The target was a thermonuclease family protein from Phenylobacterium sp.

Target sequence: MLSYKPALPGVIAAITLVGCSRGSPLFMDVPAARAPQVLVLDPDALVIDGRHVRLSNAAAPHLAPHANCWGEALAARQVRQNVQGLVAEAREVTVTPTGGTDEDNRILARVSVDGVDLGQTLLDDGLAVAPGEPRFDWCGPLGANIARVPRVSALTRSGG

Starting nanobody, numbered sequentially along the chain: QVQLVESGGGLVQAGGSLRLSCAASGRTFDLLKTGWFRQAPGKEREIVGAITNFRGRTYYADSVRGRVTISRDYAQNTVYLQMNSLKPEDTAVYYCAASEKLGGIRRFKPEQASYWGQGTQVTVSS

This is the structural model for those sequences.
């Protein structure tokens, strides 16, 4: 079965059995990759296996209360929900630091989800802007249409 | 639930132009991107290009780059595919598709589409 892996150092935990000339035979044929522990705090900020990371290549809209308008807040919520969905199904999440930290001491990094760069995915889907790109106005006419302010709810609220 | 309806297909001479429309209705709030795919007889369905709901970013397949433009009318919830300098090899059924899933517009493949239109035939005569 798999050519034996040389010296699986930490895998030799199945010591209930036979000694291991070089060959093999543990209760597992595989050191299983463990599912990553990922929390999505902001659309572009994550905690990955305990490390606080900010995406170095993509800036997402801000969640309330830091959003400048309802349109930005709604876009940010949608981005975070989509990132949560992506990482929840991920088998592998890799962090590659790019140097330095942000103002909140988060590690600036590229993050890969199953081999695909998360920041680039957000950029490609129009859910973020790159550092150095002109700012996108999430609150302008295009942003307002995209964010779909819930006018029906506002029309039915009493008070105000 | 979203419905997509394509229109604008037809017969055109080589070198001509056509504009296809994809009108979306229903719960369109959750769509992240809309794309155009095509399928020629005996071939697999392939992407032509796509546009994102946020920021309106576009992507075009290499086989059509420079000859097509995708645009969006947010008020009418319609995405357009403008095709110019048409060639006989552009003959195909063109499909509109939309996705609710994050995945990168450059990686928009048929299996990532959440909704499909019925298709519209484009025939380019030599």
């Amino acid at each position: 079965m798999l050519s034996y892996k040389p010296a699986l150092p930490g895998v030799i935990a199945a010591i209930t059995l036979v000694g291991c000339s070089r060959g093999s035979p543990l209760f597992m044929d595989v050191p299983a990759a463990r599912a990553p522990q990922v929390l999505v705090l902001d659309p572009d900020a994550l905690v990955i296996d305990g490390r606080h990371v900010r995406l170095s290549n993509a800036a997402a809209p801000h969640l309330a209360p830091h959003a400048n308008c309802w349109g930005e807040a709604l876009a940010a919520r949608q981005v975070r929900q989509n990132v949560q969905g992506l990482v929840a199904e991920a088998r592998e999440v890799t962090v590659t630091p790019t140097g330095g930290t942000d103002e909140d001491n988060r590690i600036l990094a590229r993050v890969s989800v199953d081999g695909v760069d998360l920041g680039q995915t957000l950029l490609d889907d129009g859910l973020a802007v790159a550092p150095g790109e002109p700012r996108f106005d999430w609150c302008g006419p295009l942003g307002a249409n995209i964010a779909r302010v819930p006018r029906v709810s506002a029309l039915t609220r009493s008070g105000g | 639930q979203v419905q997509l309806v394509e229109s604008g297909g037809g017969l055109v001479q080589a070198g001509g132009s056509l504009r296809l429309s994809c009108a979306a209705s229903g719960r369109t709030f959750d769509l992240l991107k809309t794309g155009w795919f095509r399928q020629a007889p005996g071939k697999e369905r392939e992407i032509v290009g796509a546009i994102t709901n946020f920021r309106g970013r576009t992507y075009y397949a290499d086989s059509v780059r420079g000859r097509v433009t995708i645009s969006r009318d947010y008020a009418q919830n319609t995405v357009y595919l403008q095709m110019n300098s048409l060639k006989p090899e552009d003959t195909a059924v063109y499909y509109c598709a939309a996705s609710e899933k994050l995945g990168g517009i450059r990686r928009f493949k048929p299996e990532q589409a959440s909704y499909w239109g019925q298709g519209t035939q484009v025939t380019v005569s030599s």

Every structure and outcome here came from computation, and no affinity was measured.

## Variant 1

We begin with Asp30→Asn + Arg107→Leu, which lowered predicted affinity. In the nanobody's CDR1, residue 30 only grazed the target's Gln78, before and after. In CDR3, Arg107 had brushed the target's Val116, whereas leucine found no steady partner. The binder's Phe54 also lost its packing against Gln78. These modest changes did not reveal which mutation was responsible, and neither was kept.

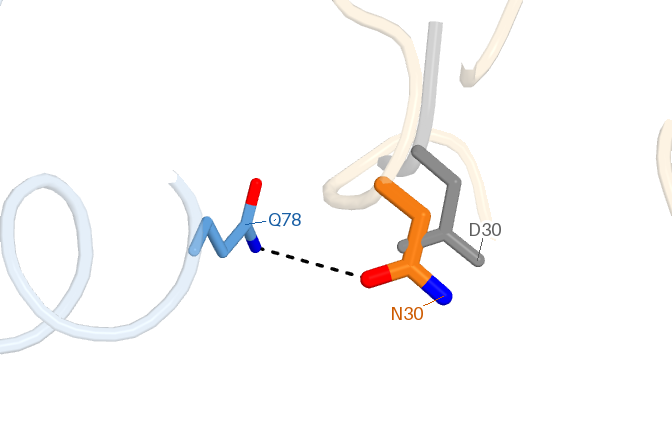
Asp30→Asn beside the target's Gln78, with the old side chain in gray, the new one in orange and target residues in blue. In every panel, a dashed line is a polar contact in that particular model; some don't hold up in repeat predictions, and the text doesn't count them.

## Variant 2

With Leu32→Ile in CDR1, predicted affinity rose. Leucine had rested on the target's Asn82, while isoleucine lay against Asp125 and Leu127. The backbone of the binder's Leu102 also gained a hydrogen bond to Asn82. The two side chains are the same size, so shape probably mattered: branching nearer the backbone may have suited the hydrophobic Leu127 and left Asn82 accessible. This variant became the parent sequence.

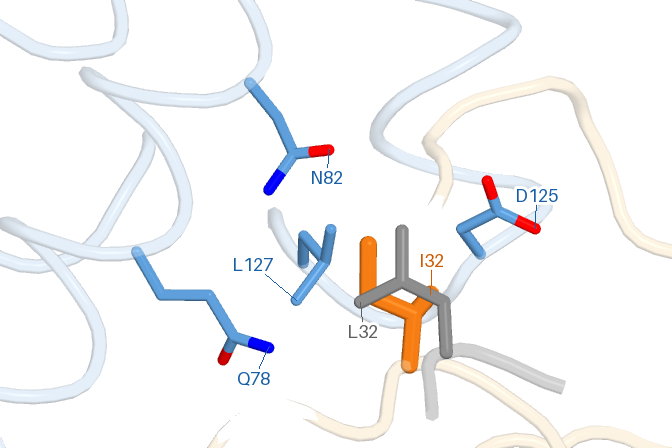
Leu32→Ile among the target's Gln78, Asn82, Asp125 and Leu127.

## Variant 3

Next came Gly56→Asp + Glu100→Asp, and predicted affinity was higher. In CDR2, Gly56 had lacked a steady contact, and aspartate just reached the target's Leu142. In CDR3, Glu100 had skimmed the target's Asn82, whereas Asp100 hydrogen-bonded to it through its backbone.

The pose shifted too. The binder's Arg107 gained a hydrogen bond to the target's Thr121, and Phe54 left the target's Ile146. The new hydrogen bonds may explain the gain, though neither mutation could be credited alone. Both were carried forward.

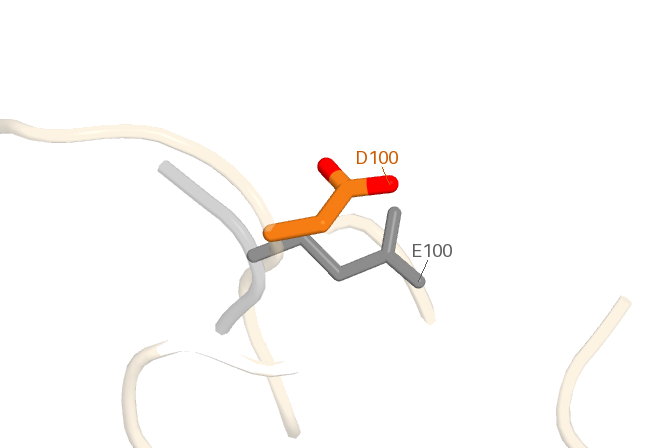
Glu100→Asp, with no target residue close enough to be drawn.

## Variant 4

Ile32→Val made predicted affinity fall sharply. Valine still touched the target's Asp125 but no longer reached Leu127. The effect extended to CDR3, where the binder's Leu102 and Arg107 both lost contact with the target's Thr121. Valine is only one carbon smaller, so isoleucine's extra reach apparently helped to seat the neighbouring loop as well. Ile32 stayed.

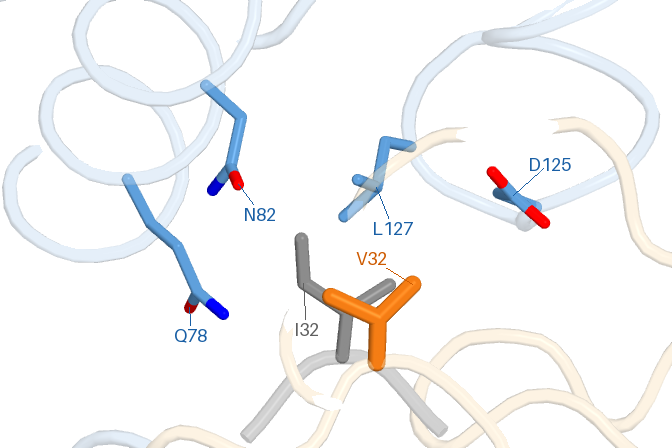
Ile32→Val with the target's Gln78, Asn82, Asp125 and Leu127.

## Variant 5

Reversing a charge with Asp56→Lys left predicted affinity about the same. Lysine gave up the light contact with the target's Leu142, and the pose moved. The binder's Phe29 settled on the target's Asn145, and Arg55 formed a backbone-to-backbone hydrogen bond with the target's Gly126, but the binder's Arg27 approached the like-charged Arg77 of the target. These effects may have cancelled, and a negative charge at position 56 seemed dispensable. The parent sequence was retained.

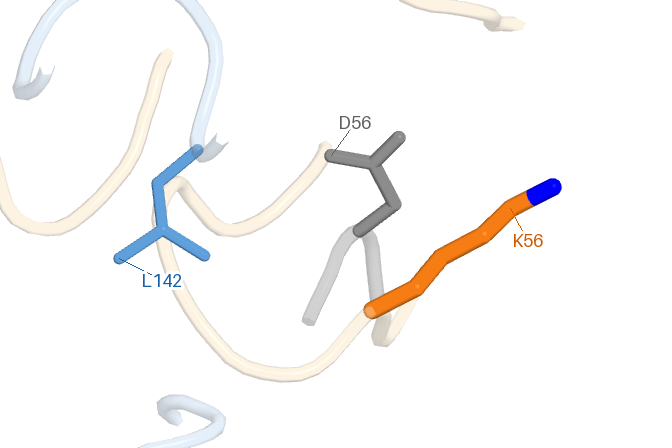
Asp56→Lys near the target's Leu142.

## Variant 6

For Arg57→Lys + Ser99→Thr, predicted affinity was essentially unchanged. In CDR2, Arg57 had hydrogen-bonded to the backbone of the target's Leu123, and lysine packed on Gly126 instead, apparently an even trade. Residue 99, in CDR3, made no lasting contact in either form. The pair was not adopted at this point.

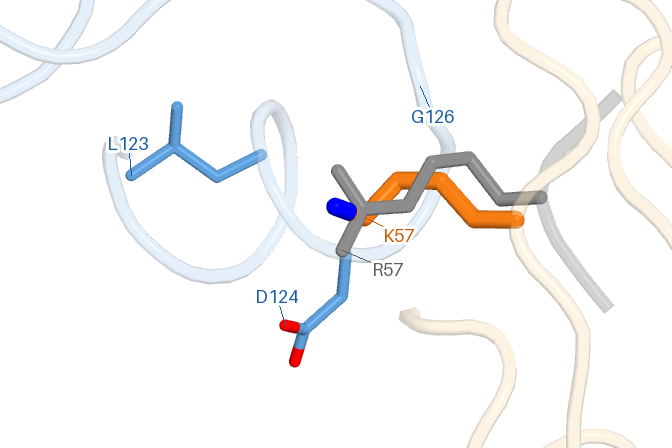
Arg57→Lys beside the target's Leu123, Asp124 and Gly126.

## Variant 7

Leu102→Asn + Gly104→Met, both in CDR3, gave far lower predicted affinity. Leu102 had nestled between target helices, against Asn82, Val83, Leu86, Thr121, Leu122 and Asp125, while the backbone of Gly104 hydrogen-bonded to Asp125. The variant could not be placed reliably on the target, so its contacts were unknown. A polar amide would plausibly suit that largely hydrophobic patch poorly, and methionine might crowd a loop lying so close to the target. Either could have done the damage, and both were dropped.

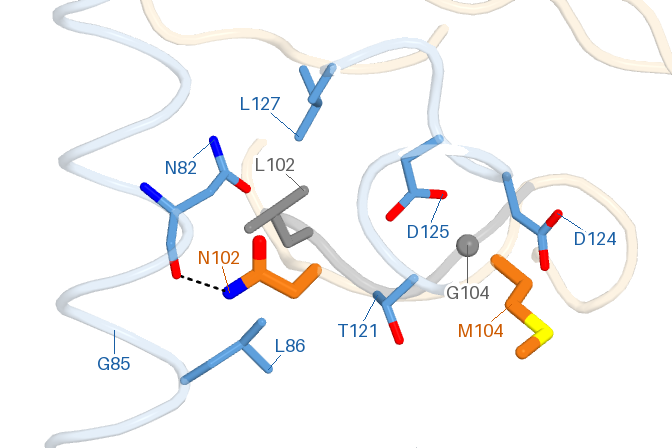
Leu102→Asn + Gly104→Met, with target residues including Asn82, Leu86, Thr121 and Asp125.

## Variant 8

Predicted affinity rose with Phe29→His + Phe54→Ala + Arg57→Lys + Ser99→Thr. In CDR1, Phe29 had contacted the target's Leu74 and Gln78, whereas histidine packed on Arg148. In CDR2, Phe54 had pressed against the target's Ala75, Leu127, Trp138, Gly143 and Ala144, and alanine made only glancing contacts in that area. Lys57 lay along the target's Leu123, Asp124 and Gly126 in place of arginine's hydrogen bond, and Thr99 had no steady partner. The binder's Ile32 additionally reached the target's Gln78.

Notice that a well-packed aromatic ring could be removed from a design that improved overall. Because the mutations at 57 and 99 had been neutral together, the gain probably involved 29, 54 or both, perhaps by letting the loops settle more comfortably. All four entered the parent sequence.

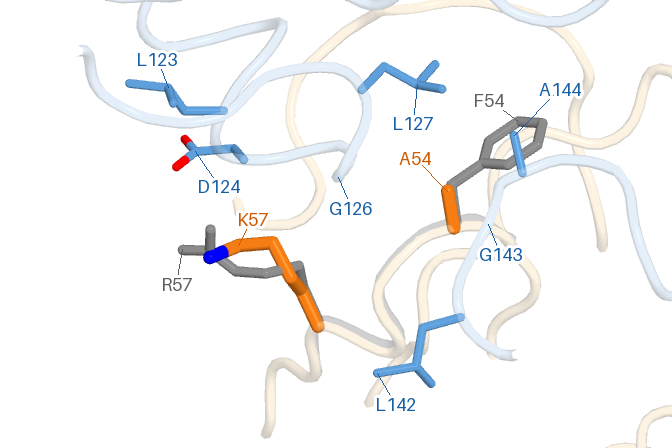
Phe54→Ala and Arg57→Lys, with target residues including Leu123, Asp124, Gly126, Leu127 and Gly143.

## Variant 9

After Arg55→Tyr + Ile105→His, predicted affinity fell steeply. In CDR2, Arg55 had stretched across the target's Gly126, Val129, Phe136 and Trp138, hydrogen-bonding to the backbone of Ala128, with its own backbone bonded to that of Leu142. Tyrosine preserved much of this but lost Phe136 and the Leu142 bond.

In CDR3, Ile105 had packed on the target's Asp124 and made a backbone hydrogen bond to Asp125, and histidine merely brushed them. The binder's Ile32, Asp56 and Lys57 also shed contacts, although Leu102 gained the target's Leu127. Both loops seemed to have loosened, and the variant was set aside.

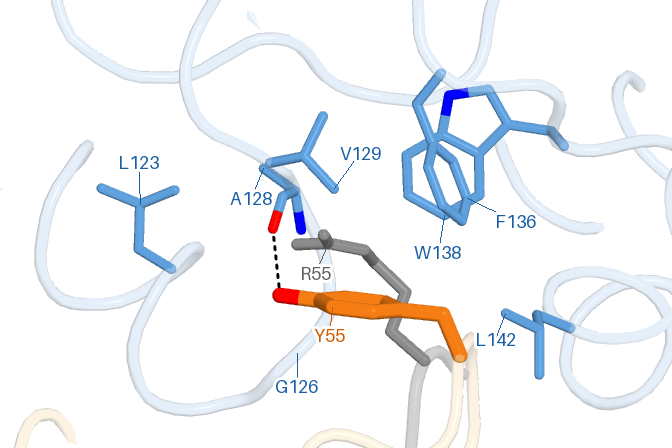
Arg55→Tyr with target residues including Gly126, Ala128, Val129, Phe136, Trp138 and Leu142.

## Variant 10

Arg106→Tyr in CDR3 made little difference to predicted affinity. A salt bridge to the target's Asp124 gave way to ring packing on the same residue. Meanwhile, the binder's Lys57 lost the target's Gly126, and Leu102 lost Thr121. Salt bridges exposed to water often contribute little, which may be why packing could substitute. The parent sequence kept arginine.

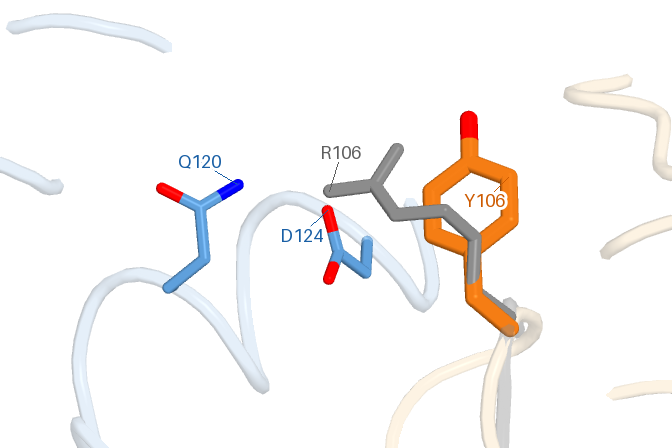
Arg106→Tyr near the target's Gln120 and Asp124.

## Variant 11

With Arg55→Ser + Leu102→Asn, predicted affinity was much lower, and no dependable pose emerged. Serine was presumably too short to span the target's Val129, Phe136 and Trp138 as arginine had, and asparagine lacked leucine's hydrophobic surface for Leu86 and Leu122. Asn102 had now appeared in two variants with this result, though never alone, so its share remained uncertain. Neither mutation was kept.

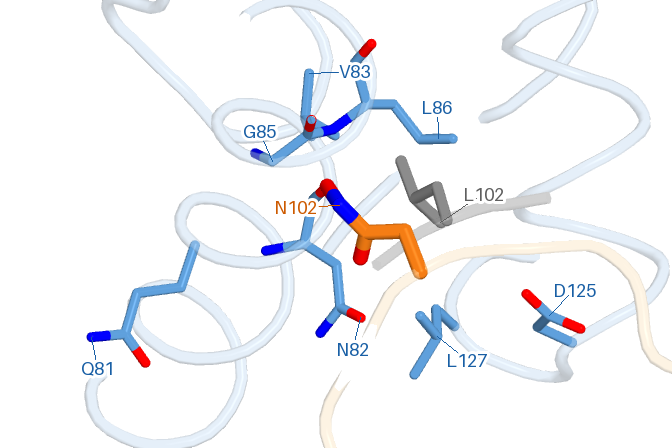
Leu102→Asn with target residues including Asn82, Val83, Leu86, Asp125 and Leu127.

## Variant 12

Predicted affinity held about level with Asp56→Met. In the current parent sequence, aspartate packed on the target's Leu142, and methionine did likewise, while the binder's Arg55 lost the target's Val129. Acidic, basic and hydrophobic residues had now fared similarly at position 56, suggesting a tolerant site. Asp56 remained.

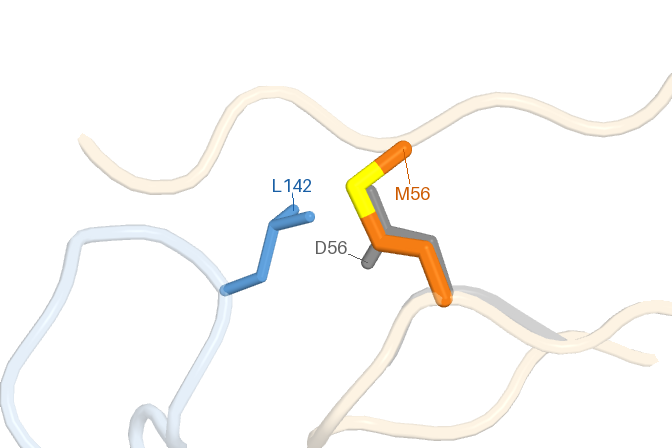
Asp56→Met beside the target's Leu142.

## Variant 13

The combination Ile32→Val + Leu102→Phe + Ile105→Tyr + Arg106→Leu brought a large fall in predicted affinity. Its pose was too uncertain to read. Valine at 32 had already been costly alone. Beyond that, aromatic rings might have crowded the snug contacts of Leu102 and Ile105 with the target's helices, and leucine could not form the salt bridge to the target's Asp124. These effects could not be separated, and the parent sequence stood.

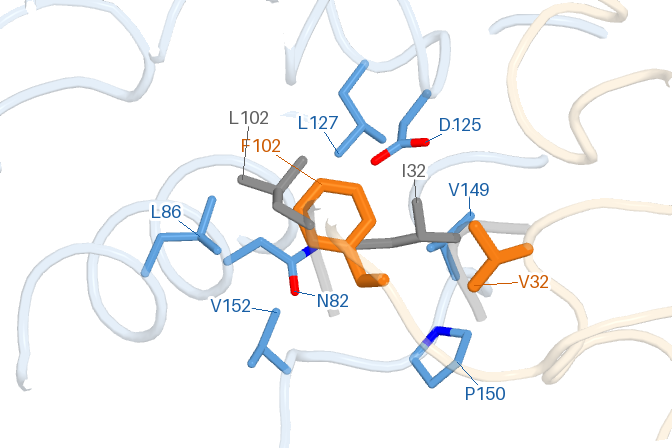
Leu102→Phe and Ile32→Val, with target residues including Asn82, Leu86, Asp125 and Leu127.

## Variant 14

Arg55→Trp, on its own, lowered predicted affinity greatly. Tryptophan still covered the target's Gly126, Val129 and Phe136, but lost Trp138 and the hydrogen bonds to Ala128 and Leu142. The binder's Ile32, Asp56 and Lys57 lost packing contacts, and new interactions from Lys57, Leu102 and Arg107 evidently did not compensate.

So hydrophobic bulk was not enough, even beside aromatic target residues. Arginine probably fitted because its long, flexible chain could pack while its tip reached the target's backbone. This would also fit the variants carrying tyrosine and serine. Arg55 was retained.

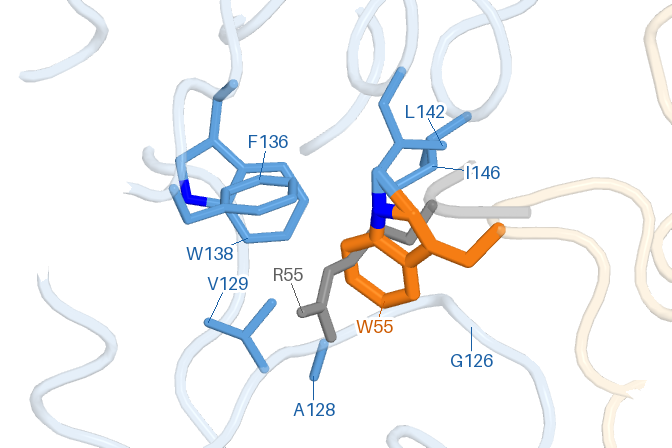
Arg55→Trp with target residues including Gly126, Ala128, Val129, Phe136, Trp138 and Leu142.

## Variant 15

For Leu31→Val + Ile32→Arg + Asp56→Phe + Arg107→His, predicted affinity was far lower, with no trustworthy placement on the target. In the parent sequence, Leu31 had only grazed the target's Gln78, Asp56 had rested on Leu142, and Arg107 had hydrogen-bonded to Thr121. Ile32 had fitted against the target's Gln78, Asp125 and Leu127. A long, charged residue at that sensitive position was a plausible culprit, but was not tested alone. None of the mutations was adopted.

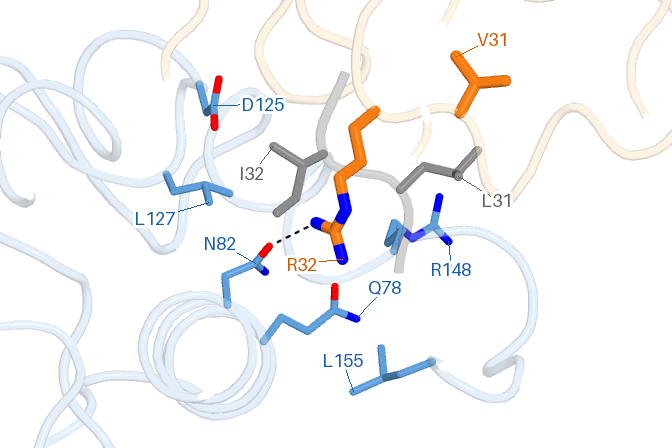
Ile32→Arg and Leu31→Val, with target residues including Gln78, Asn82, Asp125 and Leu127.

## Variant 16

Predicted affinity fell with His29→Trp + Asp30→Tyr + Lys33→Asn + Lys57→Val. In CDR1, Trp29 gave up histidine's packing on the target's Arg148 for faint contacts with Gln78 and Val149, while Tyr30 preserved a backbone hydrogen bond to Gln78. Asn33 replaced lysine's salt bridge and packing on the target's Asp125 with a neutral hydrogen bond.

In CDR2, the short Val57 scarcely reached the surface that lysine had covered. The binder's Ile32 also lost the target's Gln78, and Asp100 lost its bond to Asn82. Several small losses may have added up, and the variant was discarded.

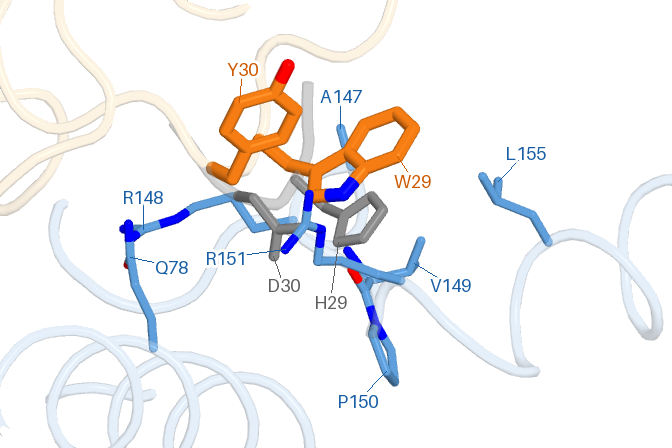
His29→Trp and Asp30→Tyr, with target residues including Gln78, Arg148 and Val149.

## Variant 17

Lys57→Arg left predicted affinity roughly where it had been. Arginine touched the target's Leu123, Asp124 and Gly126 more lightly than lysine, while the binder's framework residue Tyr74 gained packing on the target's Leu142. As in variant 6, either long, basic residue seemed acceptable. Lys57 stayed.

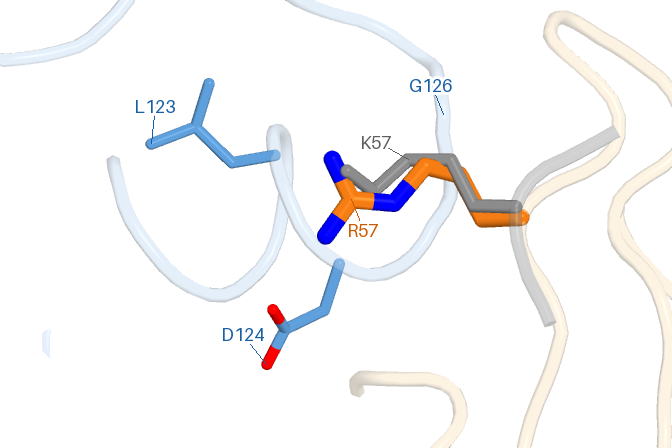
Lys57→Arg beside the target's Leu123, Asp124 and Gly126.

## The resulting design

The best design overall was variant 8, carrying Phe29→His + Leu32→Ile + Phe54→Ala + Gly56→Asp + Arg57→Lys + Ser99→Thr + Glu100→Asp. Its predicted affinity was far higher than that of the starting nanobody, and its interface was modelled with confidence.

Final sequence: QVQLVESGGGLVQAGGSLRLSCAASGRTHDLIKTGWFRQAPGKEREIVGAITNARDKTYYADSVRGRVTISRDYAQNTVYLQMNSLKPEDTAVYYCAATDKLGGIRRFKPEQASYWGQGTQVTVSS

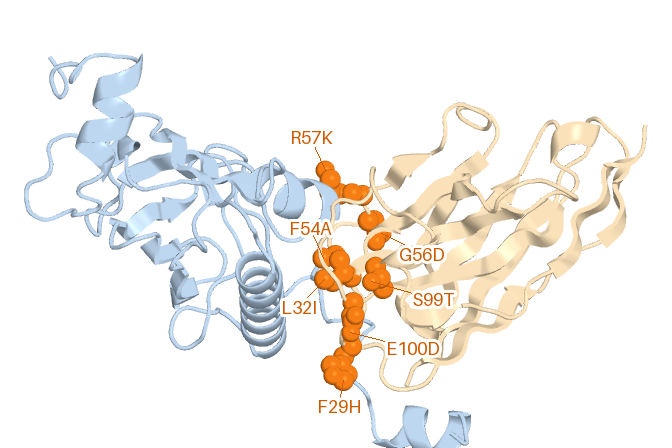
The whole final complex, with the target in pale blue, the binder in pale orange and side chains that differ from the start as orange spheres.

So what did this target want? The predictions favored a binder gathered around the target's Asp125, with a salt bridge from Lys33 and backbone hydrogen bonds from Gly103, Gly104 and Ile105. The clearest side-chain preferences were isoleucine at binder position 32, reaching the target's Leu127, and arginine at 55, combining packing on Val129, Phe136 and Trp138 with a hydrogen bond to the backbone of Ala128. A leucine at 102, between the target's helices, also appeared important, although it was only ever changed alongside other residues.

There was more freedom elsewhere in the binder. Position 54 needed no aromatic ring, 56 accepted aspartate, lysine or methionine, 57 took lysine or arginine, and 106 took arginine or tyrosine. The predictions argued against shortening Ile32 or replacing Arg55 with an aromatic residue and, less directly, against polar or aromatic residues at 102 and added bulk at 104 and 105.